Biochemist: The target is the sulfurtransferase TusD homolog from Pseudomonas aeruginosa: MKFAIALFDPPHSPAARRALRFSEAALAGGHEIVRLFFYQDGVHSASANVVSGQDEFDLPAAWRELVERNGLDAVVCIAAALRRGVLNAEEAERYGRPGANLGAPWELSGLGQLHEAAQSADRLVCFGGDR

The starting antibody Fv, numbered sequentially along each chain, is: VH: QVQLVQSGAEVKKPGASVKVSCKASGYTYKNTLVNWMRQAPGQGLEWMGWIAISSGEPTYADKFQGRVTFTLDTSISTAYMELSRLRSDDTAVYYCARVKKNSIGLHYWGQGTLVTVSS VL: DVVMTQSPLSLPVTLGQPASISCRSSQSLLTFLGSNKLHWYLQKPGQSPQLLIYLASRRASGVPDRFSGSGSGTDFTLKISRVEAEDVGVYYCMQELNTPLTFGQGTKLEIK

Modelled complex:
């Protein structure tokens, strides 16, 4: 089965944990993740500046590891990211900001990437945003 | 379809360096790791480290830290492993390996490159 | 470093009979998300390794169903229900939980 995964809630949220658990279980079950999409507060999961506590599971690191070890397409919504101060080097320069906190493997793109993923996937699974 | 092609066998003297290439074809994904392993004659497999294609960030096994360098030339879809200050016990077949898209485990392996270190 | 210990290291088997290879890790390979980060590879004579089983129990594409993987935590098993001539080679388990990634010593399967 082909899944598109969308995360709307911040790192270390219950929804972020559920999204990561679902993603790993889907891959372990032999399914595909055609796109991982971070939107709204979910964009913070891709920030290099999120700090995890010493005894805390490091969800941001776990997301990067999942993407790289499984060769996933991972997209961060550009409008949501810019609004929340999540910038790659290109956008930091464009808007005259002190530095970037987003880098590879994360790609900034628009909401159209979520729509395209929903068309190509068998299921779109959303985590967070609304209870 | 997906193929990893490594550079040819090399013979080196102790103290020299060797650079092994690994060229990917049919592989279009940028969000993955290139793994490097070696296998001494009659021995098992040993992981040397990996390099993230998207960032160029390497991770080295401690045993090789300071002697090995991983690099990329993304314009020609090629990864490189350079091992310096070679010793006779570096004689091995060196492999690159990568995951399949949307999967885990090293599905694609290069054909191997024999590096022989002898005086 | 996670130490991977295979047994047996040499496995002579009669054609058509079952075979079993054990792999033990020095620490649990089970993630808090419930996945075991353990893979099995076969290296046939003169060839590069090939992936057989990933995440302890999932067969890679094109791998015959006579191969099965089981186990969790620290103890894992690869089984071949009926050994064929093409199954000859060296079998390796590998953990992918922590860097450095580590392999077992290998199990050489031969036909008696």

Structural biologist: All structures and outcomes here are computed predictions, untested by experiment.

Biochemist: I'm curious whether swapping light serine 35 to tyrosine holds the target more firmly.

Structural biologist: No, about as firmly in the prediction, so serine stays. Light Ser35 rests against target Glu24, whereas tyrosine lies on target Ala25 and Ala28. Elsewhere, heavy Tyr29 gains backbone hydrogen bonds to the target and heavy Lys101 loses its salt bridge to target Asp73, so gains and losses may cancel.

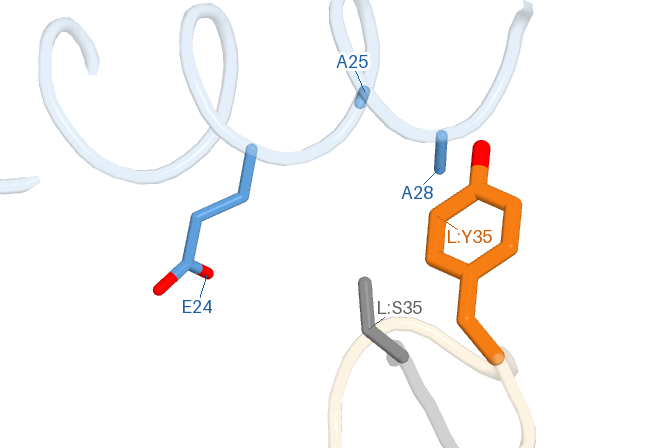
Light serine 35 (gray) to tyrosine (orange), with target Glu24, Ala25 and Ala28 in blue. Only one of the repeated predictions is pictured each time, with dashes for its possible hydrogen bonds; the text follows the consensus of the predictions, so the two can differ.

Biochemist: Would you keep the light phenylalanine 32 to tyrosine variant or drop it?

Structural biologist: Keep it; predicted binding improves, and it becomes the working design. Both rings pack against target Phe57, and the bridge from heavy Lys101 to target Asp73 disappears. Tyrosine adds a polar hydroxyl to the ring, but these contacts don't explain the gain.

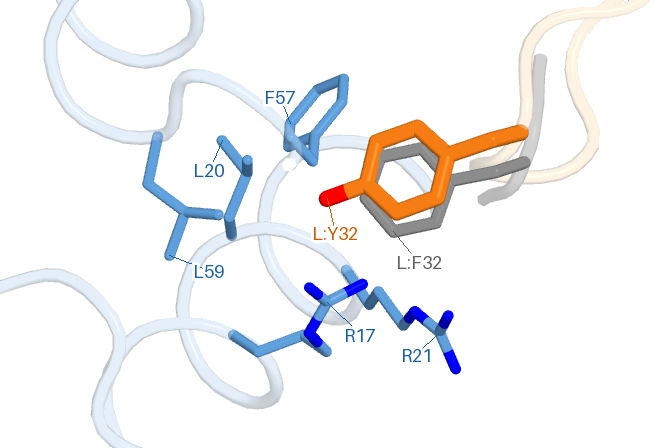
Light phenylalanine 32 to tyrosine, near target Arg17, Arg21 and Phe57.

Biochemist: Tell me if heavy tryptophan 50 to aspartate compromises binding.

Structural biologist: Yes, modelled binding is compromised, so tryptophan stays. Its ring lies against target Arg69. Aspartate forms a salt bridge there instead, while the backbone of light Glu96 loses its hydrogen bond to that arginine. A broad aromatic face apparently suits this spot better than an opposite charge.

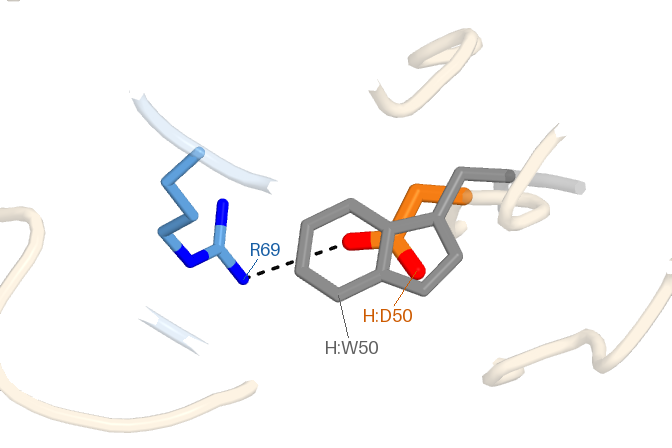
Heavy tryptophan 50 to aspartate, beside target Arg69.

Biochemist: Suppose someone swaps heavy threonine 32 to arginine. Is that an upgrade?

Structural biologist: No, a large predicted downgrade, so it is dropped. Threonine only grazes target Glu68 and Gly71. Arginine might seem a partner for the glutamate, but the variant has no reliably modelled binding arrangement. Crowding by the longer side chain is only a guess.

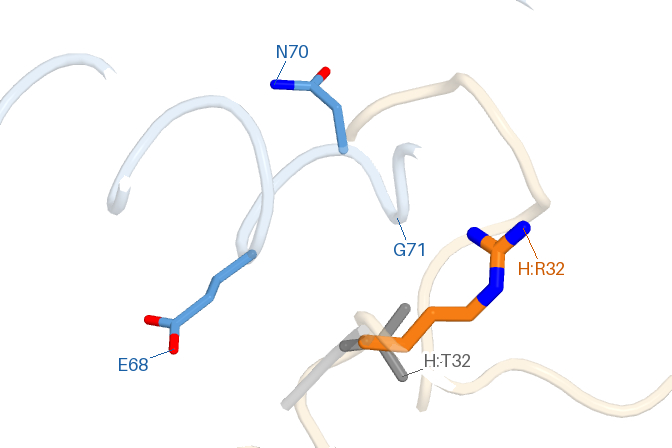
Heavy threonine 32 to arginine, with target Glu68, Asn70 and Gly71.

Biochemist: I'd appreciate your insight on heavy serine 54 to isoleucine. Is the target bound more firmly?

Structural biologist: No, far less firmly by prediction, and serine remains. It sits against Ala104 in a target loop. With isoleucine the complex is too uncertain to read contacts from; perhaps a branched, greasy side chain fits poorly where a small polar one sits.

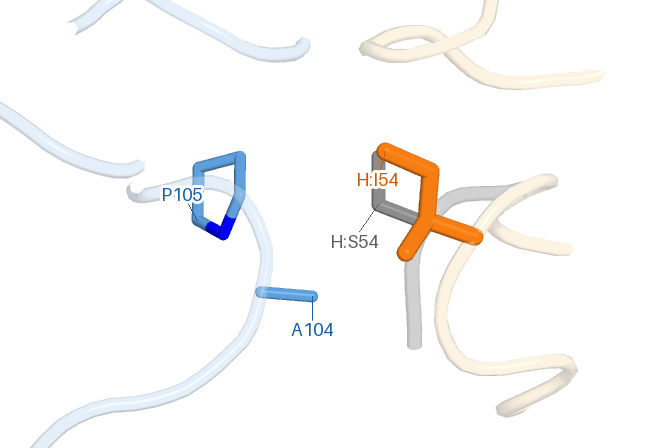
Heavy serine 54 to isoleucine, by target Ala104 and Pro105.

Biochemist: Would you keep a variant pairing heavy leucine 33 to arginine with light tyrosine 32 to methionine?

Structural biologist: Either way; computed binding hardly shifts, and the working design stands. Heavy Arg33 retains leucine's packing against target Glu68 and adds salt bridges to target Glu65 and Glu68, but approaches the like-charged target Arg69. Light Met32 gives up target Phe57 and only brushes target Arg17. The new bridges may be offset by repulsion and lost packing.

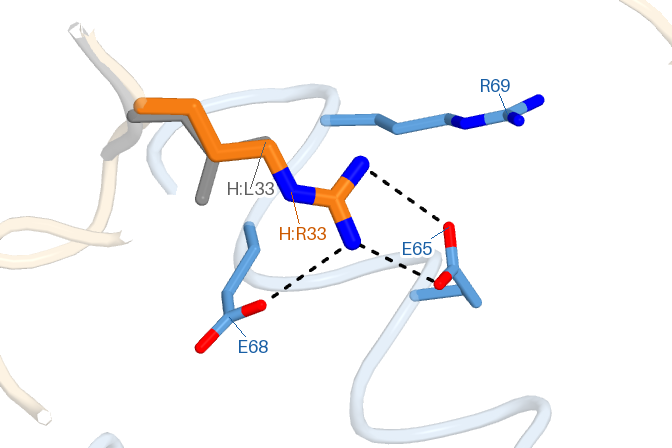
Heavy leucine 33 to arginine, among target Glu65, Glu68 and Arg69.

Biochemist: Does heavy serine 55 to methionine compromise binding?

Structural biologist: Yes, severely in the prediction, so serine is retained. It makes only glancing contact with target Ala104, yet the methionine variant cannot be placed on the target with confidence. So slight a contact doesn't account for the loss, though this loop may need a small residue.

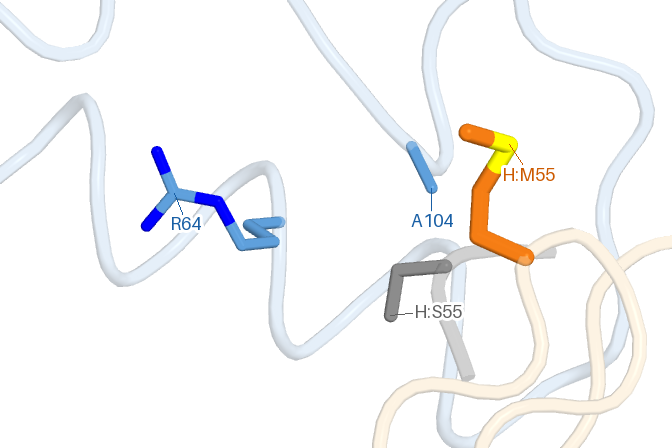
Heavy serine 55 to methionine, with target Arg64 and Ala104.

Biochemist: Suppose light leucine 33 goes to valine and light lysine 37 to tyrosine. An upgrade?

Structural biologist: No, more of a wash in predicted binding, and neither is carried forward. The shorter valine keeps leucine's contacts with target Arg21 and Glu24 but no longer reaches target Leu20. Light position 37 trades a faint touch on target Glu24 for one on target Arg69. Light Tyr32 also shifts from target Phe57 to Arg17.

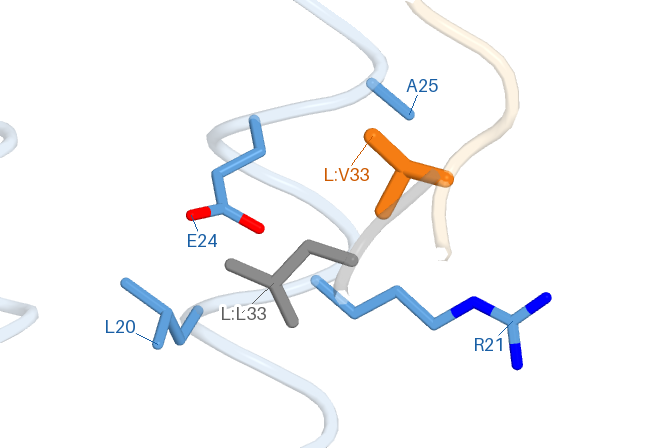
Light leucine 33 to valine, facing target Leu20, Arg21 and Glu24.

Biochemist: I wonder whether heavy asparagine 102 to histidine gives a firmer hold than the working design.

Structural biologist: No, a far weaker one is predicted, so asparagine stays. It packs against target Glu32, hydrogen-bonds to the backbone of target Ile33 and pairs backbone to backbone with target Asn70. Histidine yields no trustworthy arrangement, plausibly because its ring cannot reproduce the compact amide's geometry.

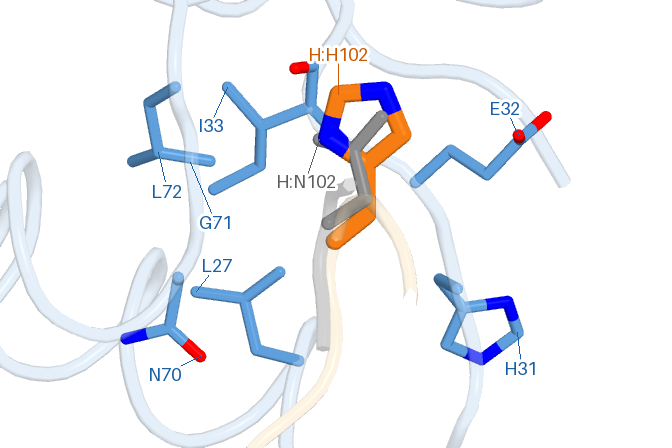
Heavy asparagine 102 to histidine, with target Glu32, Ile33 and Asn70.

Biochemist: Light arginine 58 to lysine: keep it or drop it?

Structural biologist: Drop it; modelled binding suffers. Arginine hydrogen-bonds to the backbone of target Ala28 and Gly29, where a helix ends, while lysine merely leans on that alanine. Both are positive, so the reach and multiple hydrogen-bond donors of arginine probably matter more than charge.

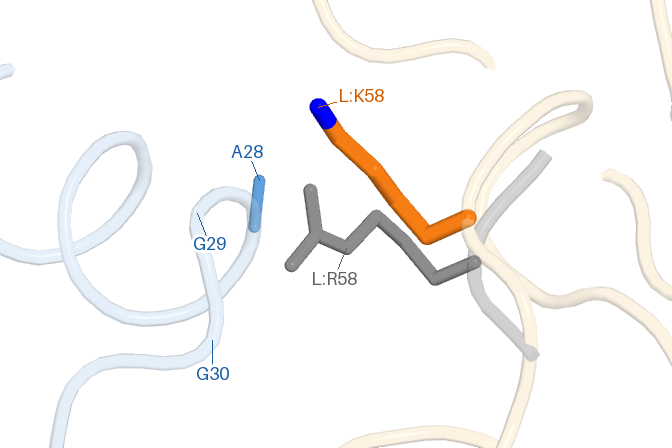
Light arginine 58 to lysine, beside target Ala28, Gly29 and Gly30.

Biochemist: Tell me if light leucine 101 to tyrosine compromises binding.

Structural biologist: Yes, binding is expected to weaken, and leucine remains. Leucine has no consistent target contact, whereas tyrosine packs against and hydrogen-bonds to target Arg69. But heavy Trp50 loses that arginine, and heavy Asn102 and light Arg58 give up bonds to the target backbone. The new contact seems to displace more useful ones.

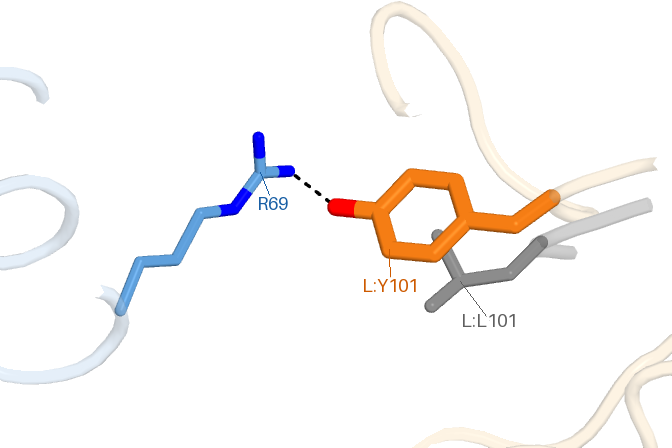
Light leucine 101 to tyrosine, next to target Arg69.

Biochemist: Suppose someone swaps light leucine 30 to valine and light leucine 33 to phenylalanine. Would that be an upgrade?

Structural biologist: Yes, a large predicted upgrade, and both enter the working design. Light Phe33 keeps leucine's contacts with target Leu20, Arg21 and Glu24 and extends to target Arg17 and Phe57. Light Thr31 and Tyr32 gain hydrogen bonds to target Glu24 and Arg17, respectively. The ring plausibly covers this helix face more fully. Light position 30 makes no lasting target contact with either residue but could shape the loop, so the credit belongs to the pair.

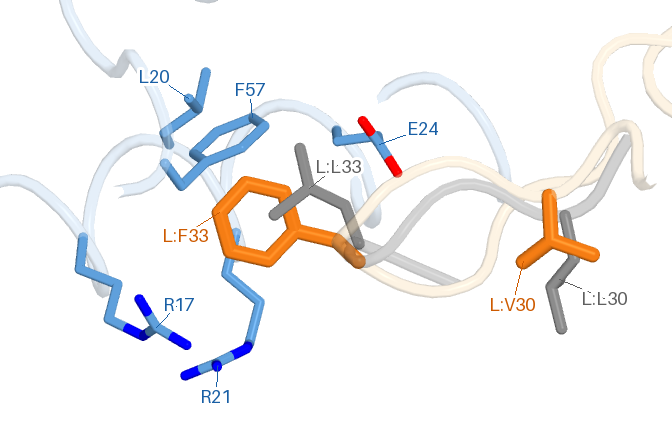
Light leucine 33 to phenylalanine and leucine 30 to valine, with target Arg17, Leu20, Arg21, Glu24 and Phe57.

Biochemist: I'm curious whether heavy alanine 52 to serine leaves the target more firmly bound.

Structural biologist: No, about as firmly in the model, so alanine stays. The hydroxyl turns a marginal contact with target Glu68 into a hydrogen bond. Meanwhile, heavy Asn102 and light Arg58 lose bonds to the backbone of target Ile33 and Ala28, which may cancel the benefit.

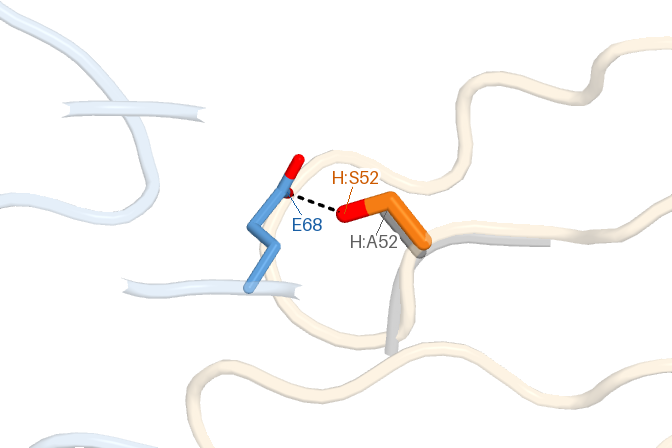
Heavy alanine 52 to serine, beside target Glu68.

Biochemist: Would you keep heavy asparagine 31 to phenylalanine together with heavy tryptophan 50 to aspartate?

Structural biologist: Drop them; predicted binding suffers badly. Heavy Phe31 lies on target Ala104 and Pro105, losing asparagine's contact with target Val67 and its bond to the backbone of target Leu72. Heavy Asp50 again bridges to target Arg69 while light Glu96 lets go. Aspartate alone is unfavorable in the earlier variant, but phenylalanine's share isn't isolated.

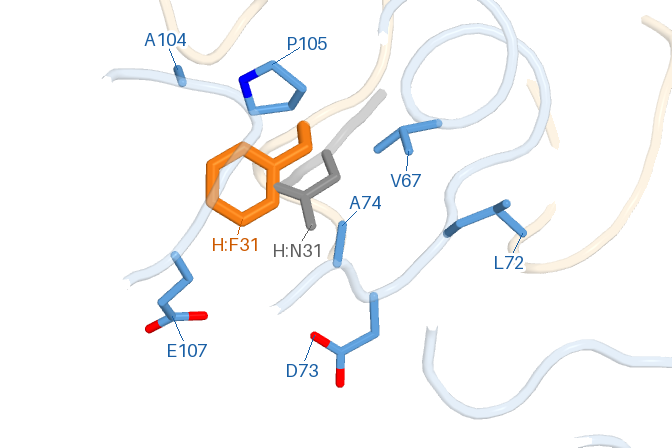
Heavy asparagine 31 to phenylalanine, among target Val67, Leu72, Ala104 and Pro105.

Biochemist: Does heavy leucine 33 to phenylalanine, with light threonine 31 to serine, compromise binding?

Structural biologist: No, computed binding is intact but no better, so the working design is unchanged. Heavy Phe33 contacts target Arg69 as well as Glu68. Light Ser31 preserves the hydrogen bond to target Glu24 but, lacking threonine's methyl, loses the packing. These effects may balance.

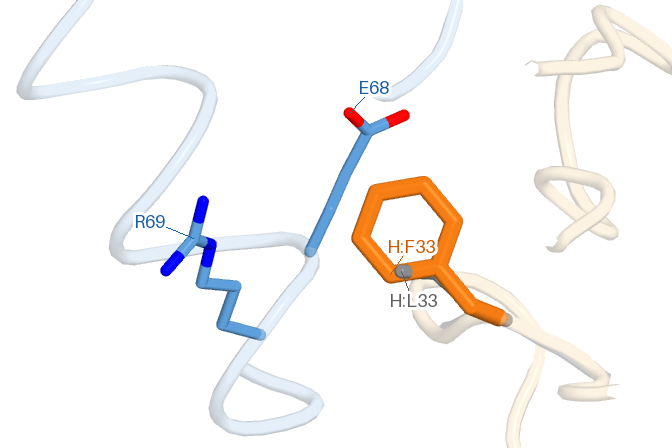
Heavy leucine 33 to phenylalanine, with target Glu68 and Arg69.

Biochemist: Suppose heavy serine 103 goes to glycine. Is that an upgrade?

Structural biologist: Yes, a predicted upgrade, and it joins the working design. Glycine keeps serine's backbone pairing with target Asn70 and adds another hydrogen bond from its backbone to that residue. Its flexibility may let the loop settle closer, apparently outweighing contacts that light Thr31 and Ser35 lose with target Glu24.

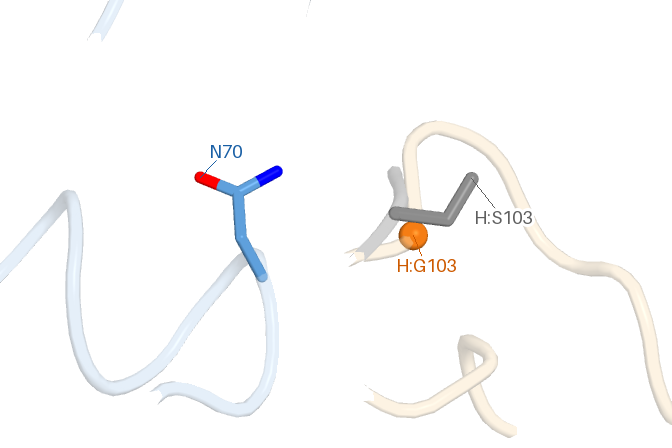
Heavy serine 103 to glycine, beside target Asn70.

Biochemist: Which design comes out best overall?

Structural biologist: The one carrying light Val30, Tyr32 and Phe33 with heavy Gly103. Its interface is confidently modelled, and it is predicted to bind far better than the start: VH: QVQLVQSGAEVKKPGASVKVSCKASGYTYKNTLVNWMRQAPGQGLEWMGWIAISSGEPTYADKFQGRVTFTLDTSISTAYMELSRLRSDDTAVYYCARVKKNGIGLHYWGQGTLVTVSS VL: DVVMTQSPLSLPVTLGQPASISCRSSQSLVTYFGSNKLHWYLQKPGQSPQLLIYLASRRASGVPDRFSGSGSGTDFTLKISRVEAEDVGVYYCMQELNTPLTFGQGTKLEIK

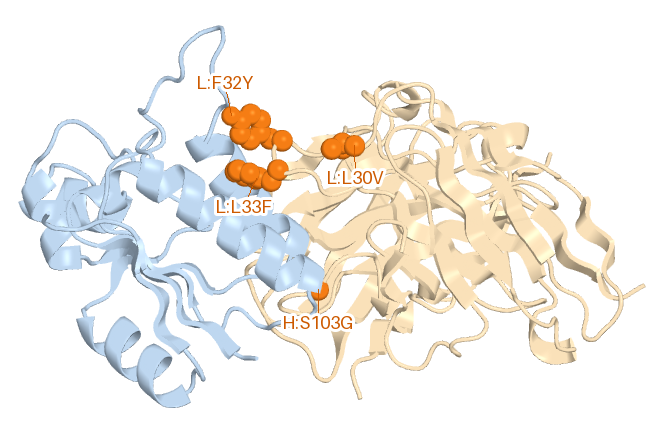
The final complex, with the target pale blue, the binder pale orange and side chains that differ from the start as orange spheres.

Biochemist: So what does this target want from a binder?

Structural biologist: The predictions favor aromatic rings at light 32 and 33, alongside light Val30, covering target Phe57 and the helix face from Arg17 to Glu24. They favor tryptophan at heavy 50 against target Arg69. Much of the remaining interface grips the target's backbone, through compact asparagines at heavy 31 and 102, arginine at light 58 and a flexible glycine at heavy 103.

They argue against bulky replacements at heavy 32, 54 and 55, even though the existing contacts are modest, and against histidine at heavy 102 or lysine at light 58. They also disfavor pursuing target Arg69 with aspartate at heavy 50 or tyrosine at light 101. Here, a new salt bridge or hydrogen bond seems worth little when it costs established packing and backbone bonds.